Side-chain edits in a minibinder against a Bacillaceae group-specific protein

The target is a protein from Bacillaceae annotated as a group-specific protein, and the sequence used may be one domain of it. Its site consists of helical surfaces and neighbouring loops, where several glycines lie among hydrophobic and polar side chains. All structures and binding effects here are model predictions, and experiments might show otherwise.

Target sequence: MKFYIASSLSNKEQVRYLASRLEEKGFLHTYDWTKNENVNTLEKLAAIGEAEKAAVMDANFFILVLPGGFGSHTELGMAIGSGKRIYIYSASNEPFNPEKTTTFYHIDGISKFVGDFDQFVGHIIKMELAYNA

Starting sequence of the 71-residue binder: GDDDDDDSERARRRRQLRILLQFIAFDMAMAREEMRENKGDEELQRYARLAMKWLQRFYREALRELEELEN

Structure prediction before any mutation:
Amino acid sequence: MKFYIASSLSNKEQVRYLASRLEEKGFLHTYDWTKNENVNTLEKLAAIGEAEKAAVMDANFFILVLPGGFGSHTELGMAIGSGKRIYIYSASNEPFNPEKTTTFYHIDGISKFVGDFDQFVGHIIKMELAYNA
Amino acid sequence: GDDDDDDSERARRRRQLRILLQFIAFDMAMAREEMRENKGDEELQRYARLAMKWLQRFYREALRELEELEN
């Protein structure tokens, strides 16, 4: 089973931690964008963007660690449209406030998690191991 | 309902593209907002402009495909 993680550059350490925890369980990381260097041209961004699109489509489950970066919601839209299992993390309830948030976080089948990041990591592992049992 | 399988597949793809277009538009709006709020951050401005160009291309490609399926 393969996974892709969307987030912002400011969350690199959380993304790396989550990826390592999943890899320890035998899950495969489709693309590790935290290793990308100096994206300073349109050609470089486009090449990375194509790799990221392919990686989202190759994944069995998709993870969004909020706050997201530029393009992270485009990737979420691809995951929704292709029927991936989706997990979204936030440290607070604010992104999921039904009065002030976008409606697409509330689509049926999206797993939303608020709180401790390590508990979120454990939650994904539990759900995906059970899904595959 | 006896839908043509070809029509059902086209309808599914149109829905996928409509979803995708909304999310690309959301990311473009976010990029514009970040640029407005961080005018002094040259690196962010440069990266956001590149990301915007990429998002605009993707939007146009998705829209073109959607228009072809709606004929």

The binder meets the site with two helices. On the first, Ile19, Phe23 and Phe26 cover a patch that includes target His73, Ile80 and Phe104, while Asp27 hydrogen-bonds to target Thr74 and the nearby backbone. The second runs along target Leu42 to Glu50. Residues from both surround target Phe70. Each mutant is made from, and compared with, the best design so far.

The first mutant, Ile24Val, is expected to hurt binding. Both side chains touch target Thr74, but valine is one carbon shorter and probably fills the space less well. Binder Phe58 also loses contact with target Lys53, and an added hydrogen bond from Asp27 to target His73 does not compensate.

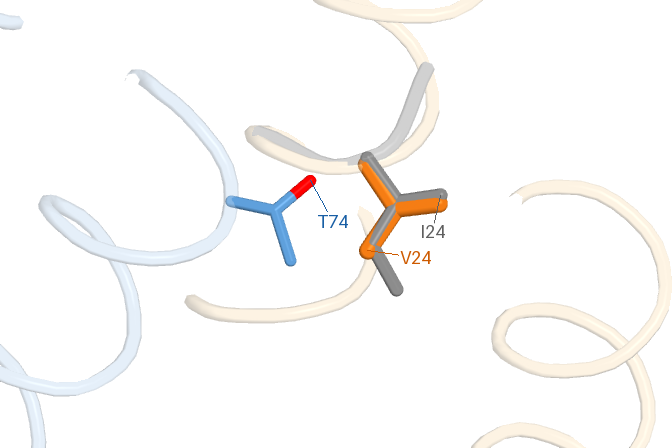
Ile24Val beside target Thr74, with the old side chain in gray, the new one in orange and target residues in blue. Dashes in these pictures mark polar contacts in a single prediction; only those that persist from model to model count as bonds in the text.

Glu34Gln is expected to make little difference. Glutamine rests against target Phe70 as glutamate does, so the negative charge appears dispensable.

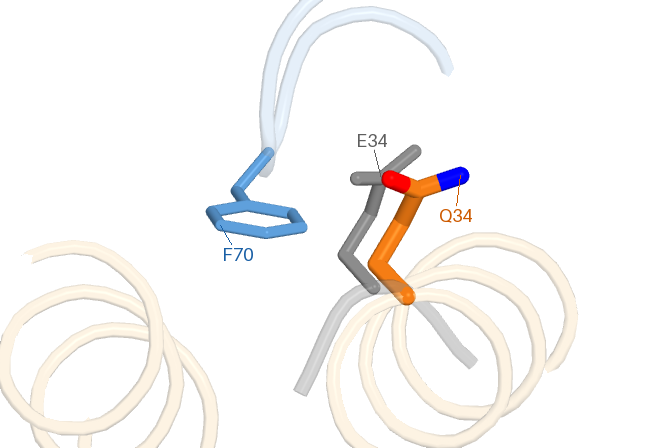
Glu34Gln with target Phe70.

With Ile24Gln, the expected effect is to hurt binding. Contact with target Thr74 persists, and binder Tyr47 gains one with target Leu45. A flexible polar amide may be a poorer neighbour for the threonine's methyl group than isoleucine is.

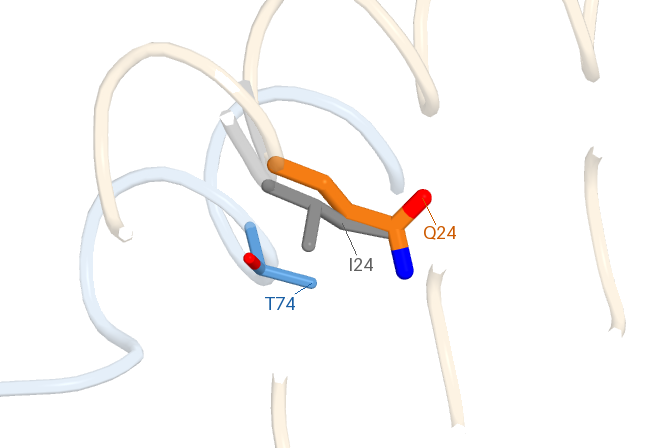
Ile24Gln with target Thr74.

Arg57Phe is expected to hurt. Neither residue touches the target consistently, so the contacts leave this result unexplained.

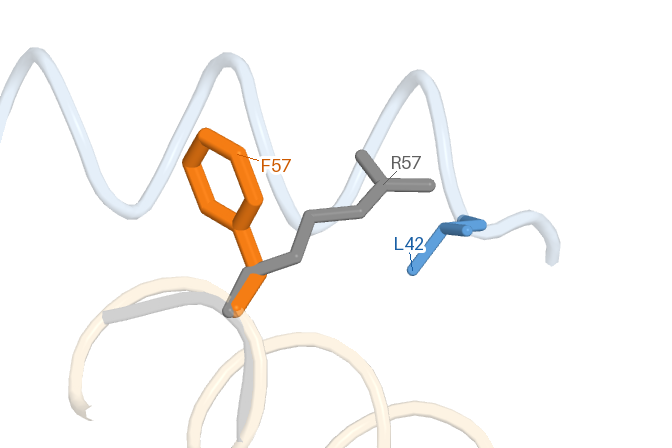
Arg57Phe with target Leu42.

The Ala48Ile mutant is expected to hurt binding greatly. Isoleucine still meets target Phe70, but binder Ala51 no longer does. The branched side chain probably takes up too much room, shifting the ring away from its other neighbour.

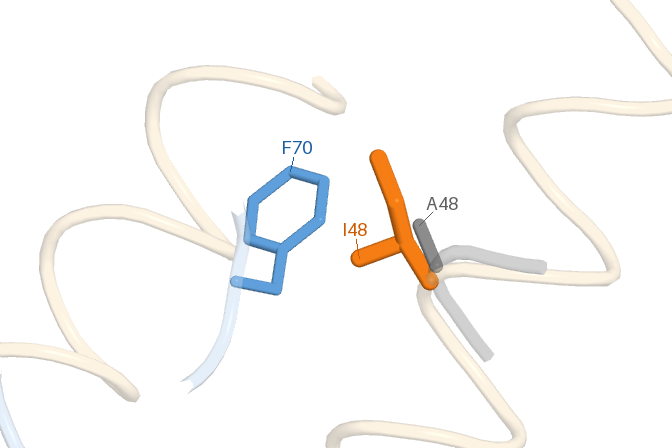
Ala48Ile with target Phe70.

For Glu34Ala, binding is predicted to stay about the same. Even alanine reaches target Phe70, suggesting that this contact needs only the base of the side chain.

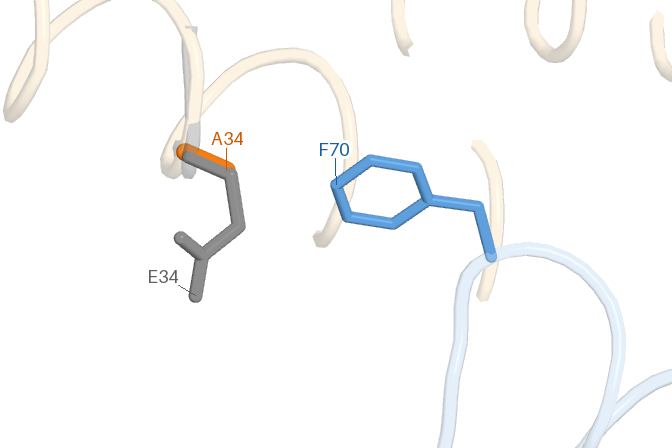
Glu34Ala with target Phe70.

Leu20Met is expected to hurt considerably. Leucine only grazes target Thr74 and Met78, and methionine grazes Met78 alone. So small a change in contacts does not account for the size of the effect.

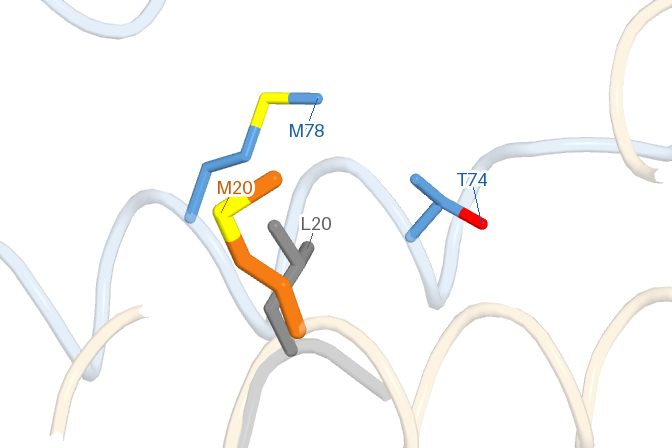
Leu20Met with target Thr74 and Met78.

Phe26Ala is expected to hurt binding. The phenylalanine ring spans target His73, Thr102 and Phe104, whereas alanine reaches only Phe104. The lost coverage is the likely cost, despite an extra hydrogen bond from binder Asp27 to His73.

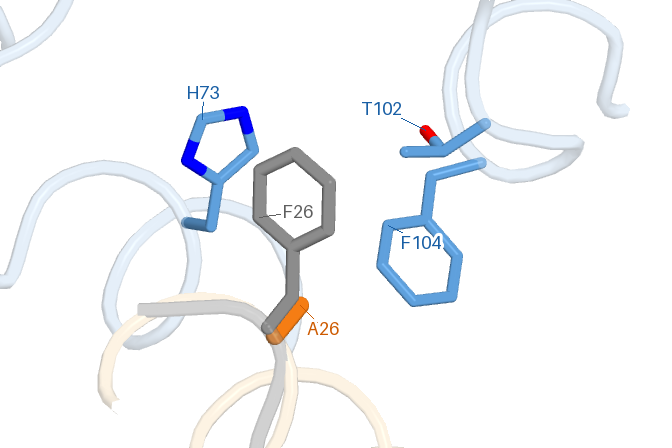
Phe26Ala with target His73, Thr102 and Phe104.

The edit Ala31Glu is expected to hurt a great deal. Alanine sits against target Phe70, which glutamate scarcely reaches. The ring loses binder Glu34 and Ala48 and meets Trp54 and Leu55 instead, while Asp27 loses its hydrogen bond to the backbone of target Gly71. A long, charged side chain seems to disturb the ring's largely nonpolar seat.

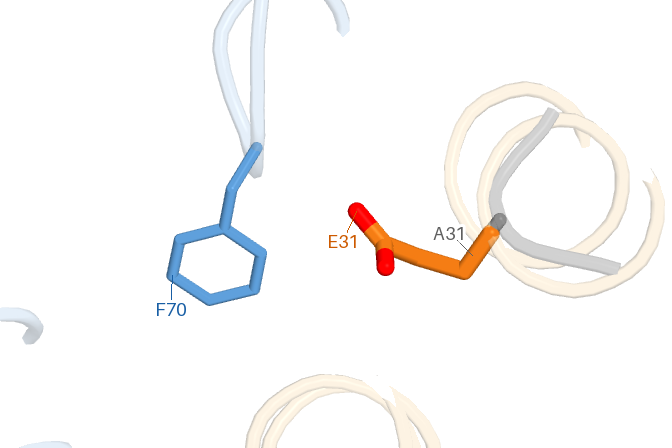
Ala31Glu with target Phe70.

Ala51Asn is expected to help. Asparagine keeps the contact with target Phe70 and extends to target Leu45, plausibly filling a gap between them, with no hydrogen bond to the target evident. The gain comes although binder Met30 leaves target His73 and Asp27 loses its bond to target Gly71. This mutant becomes the best design so far.

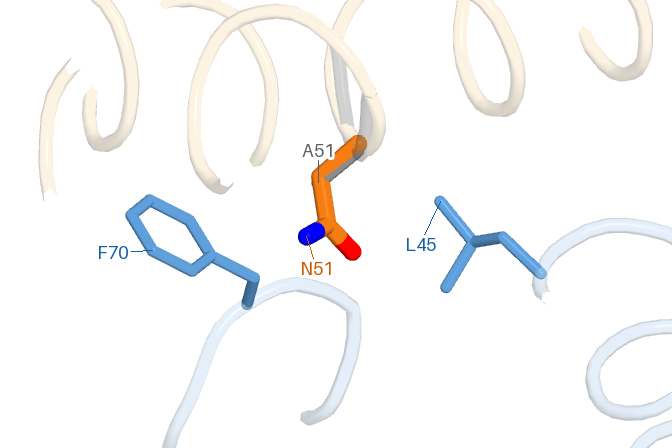
Ala51Asn with target Leu45 and Phe70.

Ile24Gln, now made alongside Asn51, is again expected to hurt. Glutamine still touches target Thr74, and binder Glu34 loses target Phe70. The same outcome in two backgrounds supports a preference for a hydrophobic residue at position 24.

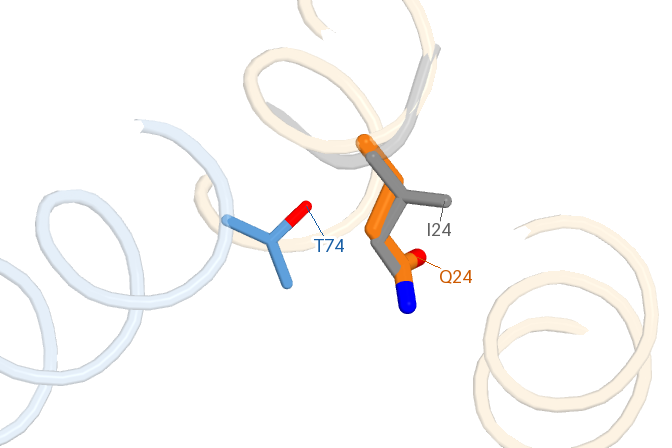
Ile24Gln in the Asn51 background, with target Thr74.

The triple mutant Gln22His/Ala31Gly/Asn51Ser is expected to hurt binding. His22 adds a contact with target Phe104, but Gly31 hardly meets target Phe70, and Ser51 keeps Phe70 while giving up target Leu45. Thinner packing around the ring, or glycine's tendency to destabilize helices, could be responsible, though the edits cannot be separated.

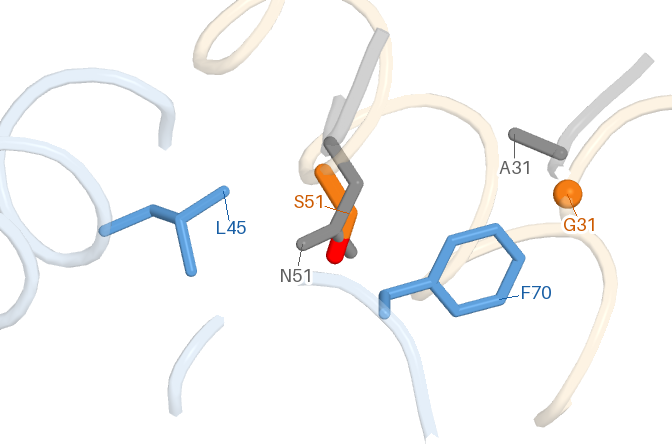
Asn51Ser and Ala31Gly with target Leu45 and Phe70.

Together, Ala31Arg/Glu34Asp/Arg57Glu are expected to hurt severely. Arg31 maintains contact with target Phe70, Asp34 largely withdraws from it, and Glu57 lacks the faint contact that arginine has here with target Ala46. Binder Trp54 also loses target Glu50. The result fits the idea that long, charged residues do not suit position 31, but any of the edits may contribute.

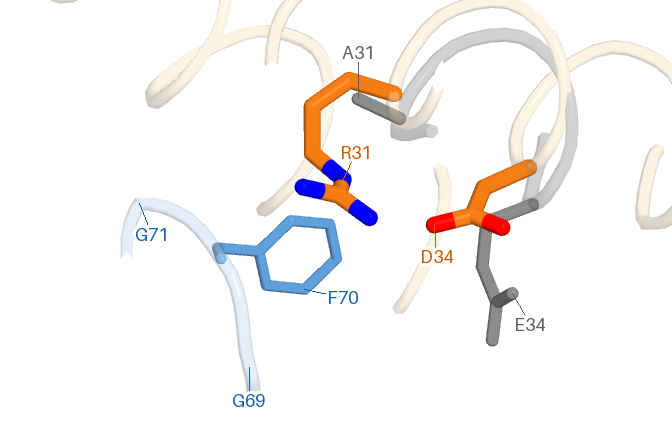
Ala31Arg and Glu34Asp with target Gly69, Phe70 and Gly71.

Met30Phe is expected to help binding. At this stage methionine has no lasting contact with the target, whereas phenylalanine lies against target Gly69 and Phe70. Glycine leaves the loop's backbone exposed, which probably suits a flat ring. Phe30 joins Asn51 in the best design so far.

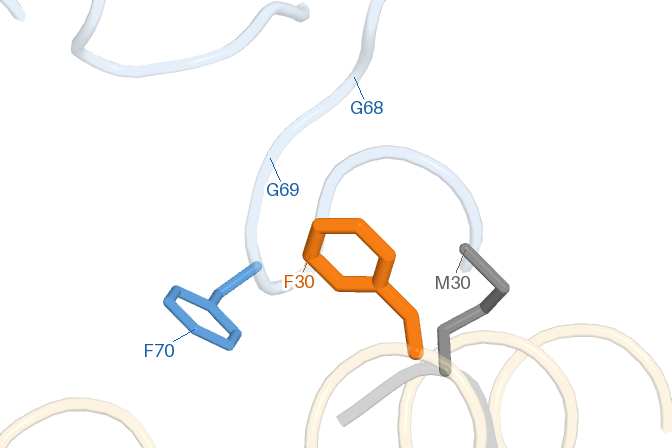
Met30Phe with target Gly68, Gly69 and Phe70.

The expected effect of Trp54Ile is to hurt. Tryptophan covers target Ala46, Gly49 and Glu50, while isoleucine keeps Ala46 and otherwise meets Leu42 and Leu45. Several other contacts lapse, including that of binder Leu50 with target Asn40. The shallow surface at Gly49 seems to favor a ring over a short, branched chain.

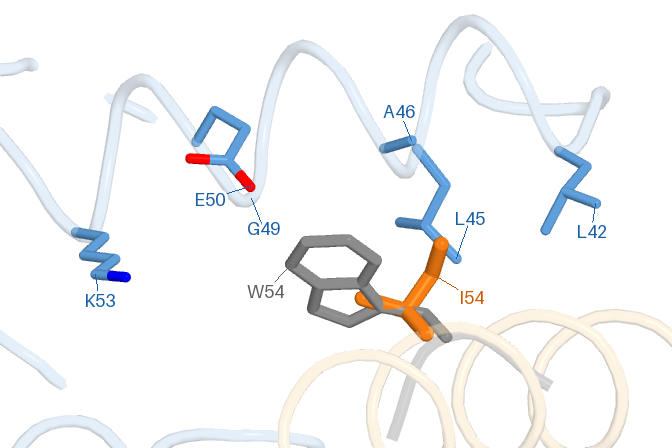
Trp54Ile with target Leu42, Leu45, Ala46, Gly49, Glu50 and Lys53.

Ala31Val/Trp54Tyr/Phe58Leu is expected to help. Val31 preserves a compact, nonpolar contact with target Phe70. Tyr54 still covers target Ala46 and Gly49 and adds hydrogen bonds to the side chain and backbone of target Glu50. Leu58 gives up phenylalanine's packing against target Lys53 and Thr74, making only light contacts, while binder Leu20 gains target Met78 and Asp27 gains Phe70. The new hydrogen bonds are a plausible benefit, but no edit is tested alone. All three carry forward into the best design so far.

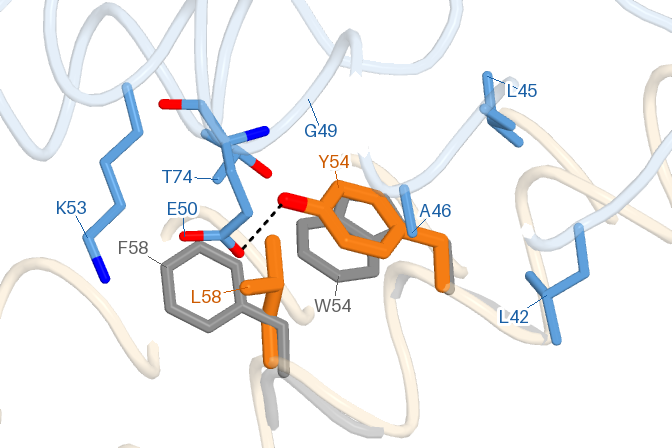
Trp54Tyr and Phe58Leu with target Ala46, Gly49, Glu50, Lys53 and Thr74.

The combination Leu20Thr/Tyr54Leu/Leu55Trp is expected to hurt substantially. Thr20 loses target Met78, and Leu54 trades target Gly49 and the Glu50 hydrogen bonds for contacts with Leu42 and Leu45, much as isoleucine does. Trp55 reaches target Gly71 and Thr74, but binder Ile24 loses Thr74 and Ile19 loses target Ile80. Crowding by tryptophan and loss of the tyrosine are both possible causes.

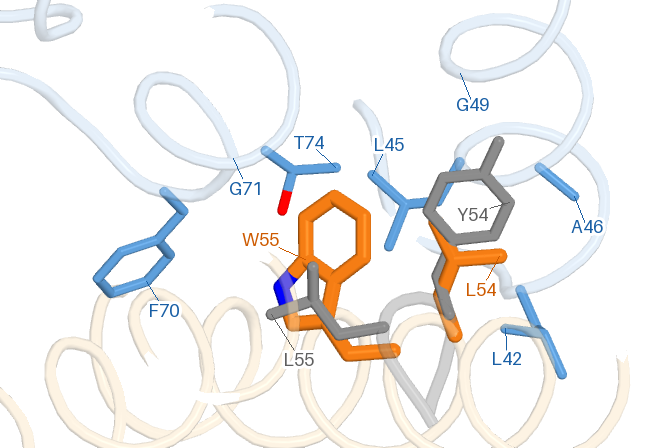
Tyr54Leu and Leu55Trp with target Leu42, Leu45, Gly49, Gly71 and Thr74.

Tyr47Phe is expected to leave binding essentially unchanged. The ring keeps target Leu9 and Phe70 and loses only Val39, so the hydroxyl seems to add little. Tyr47 is retained.

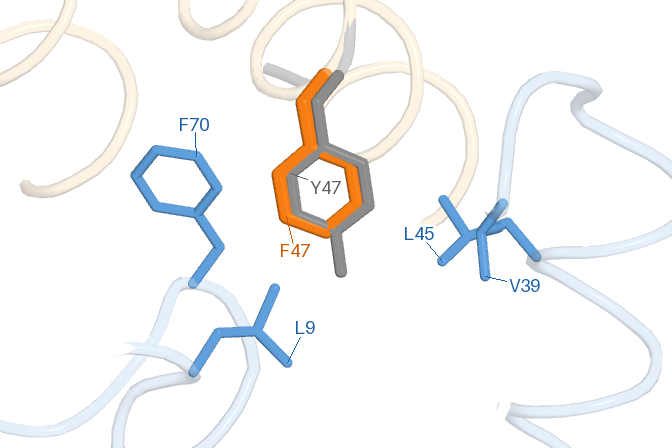
Tyr47Phe with target Leu9, Val39, Leu45 and Phe70.

The best design overall carries Met30Phe/Ala31Val/Ala51Asn/Trp54Tyr/Phe58Leu. It is predicted to bind far better than the start, and its modelled interface is a confident one.

Final sequence: GDDDDDDSERARRRRQLRILLQFIAFDMAFVREEMRENKGDEELQRYARLNMKYLQRLYREALRELEELEN

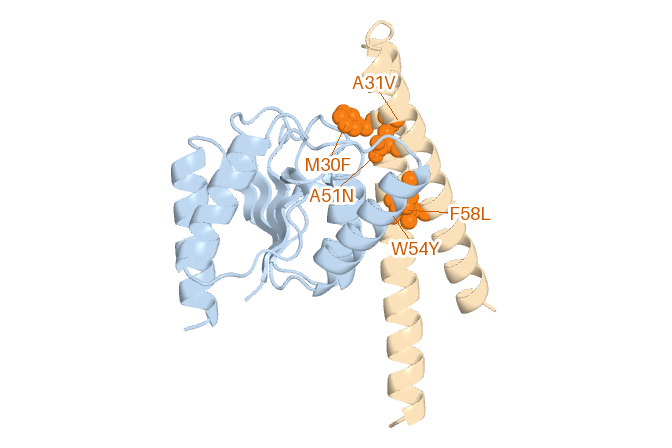
The final complex, with the target in pale blue, the binder in pale orange and side chains that differ from the start as orange spheres.

The predictions favor a binder that encloses target Phe70 without crowding it. That means phenylalanine at binder position 30, a small nonpolar residue at 31, alanine at 48, and asparagine at 51 to reach target Leu45 as well. Either tyrosine or phenylalanine serves at 47, and position 34 accepts glutamate, glutamine or alanine.

Along the first helix, they favor Leu20, Ile24 against target Thr74, and the Phe26 ring across target His73, Thr102 and Phe104. Binder Ile19 and Phe23 supply further hydrophobic packing, and Gln16 and Asp27 supply hydrogen bonds, though these four are never varied. On the second helix, position 54 is best aromatic, with tyrosine able to cover target Gly49 and bond to Glu50. In the final model, binder Arg57 forms a salt bridge with that glutamate, while Glu61 places a like charge near it, a possible but untested liability.

The predictions disfavor methionine at 20, valine or glutamine at 24, truncation at 26, long charged side chains at 31, added bulk at 48, an aliphatic replacement for the ring at 54, and phenylalanine at 57.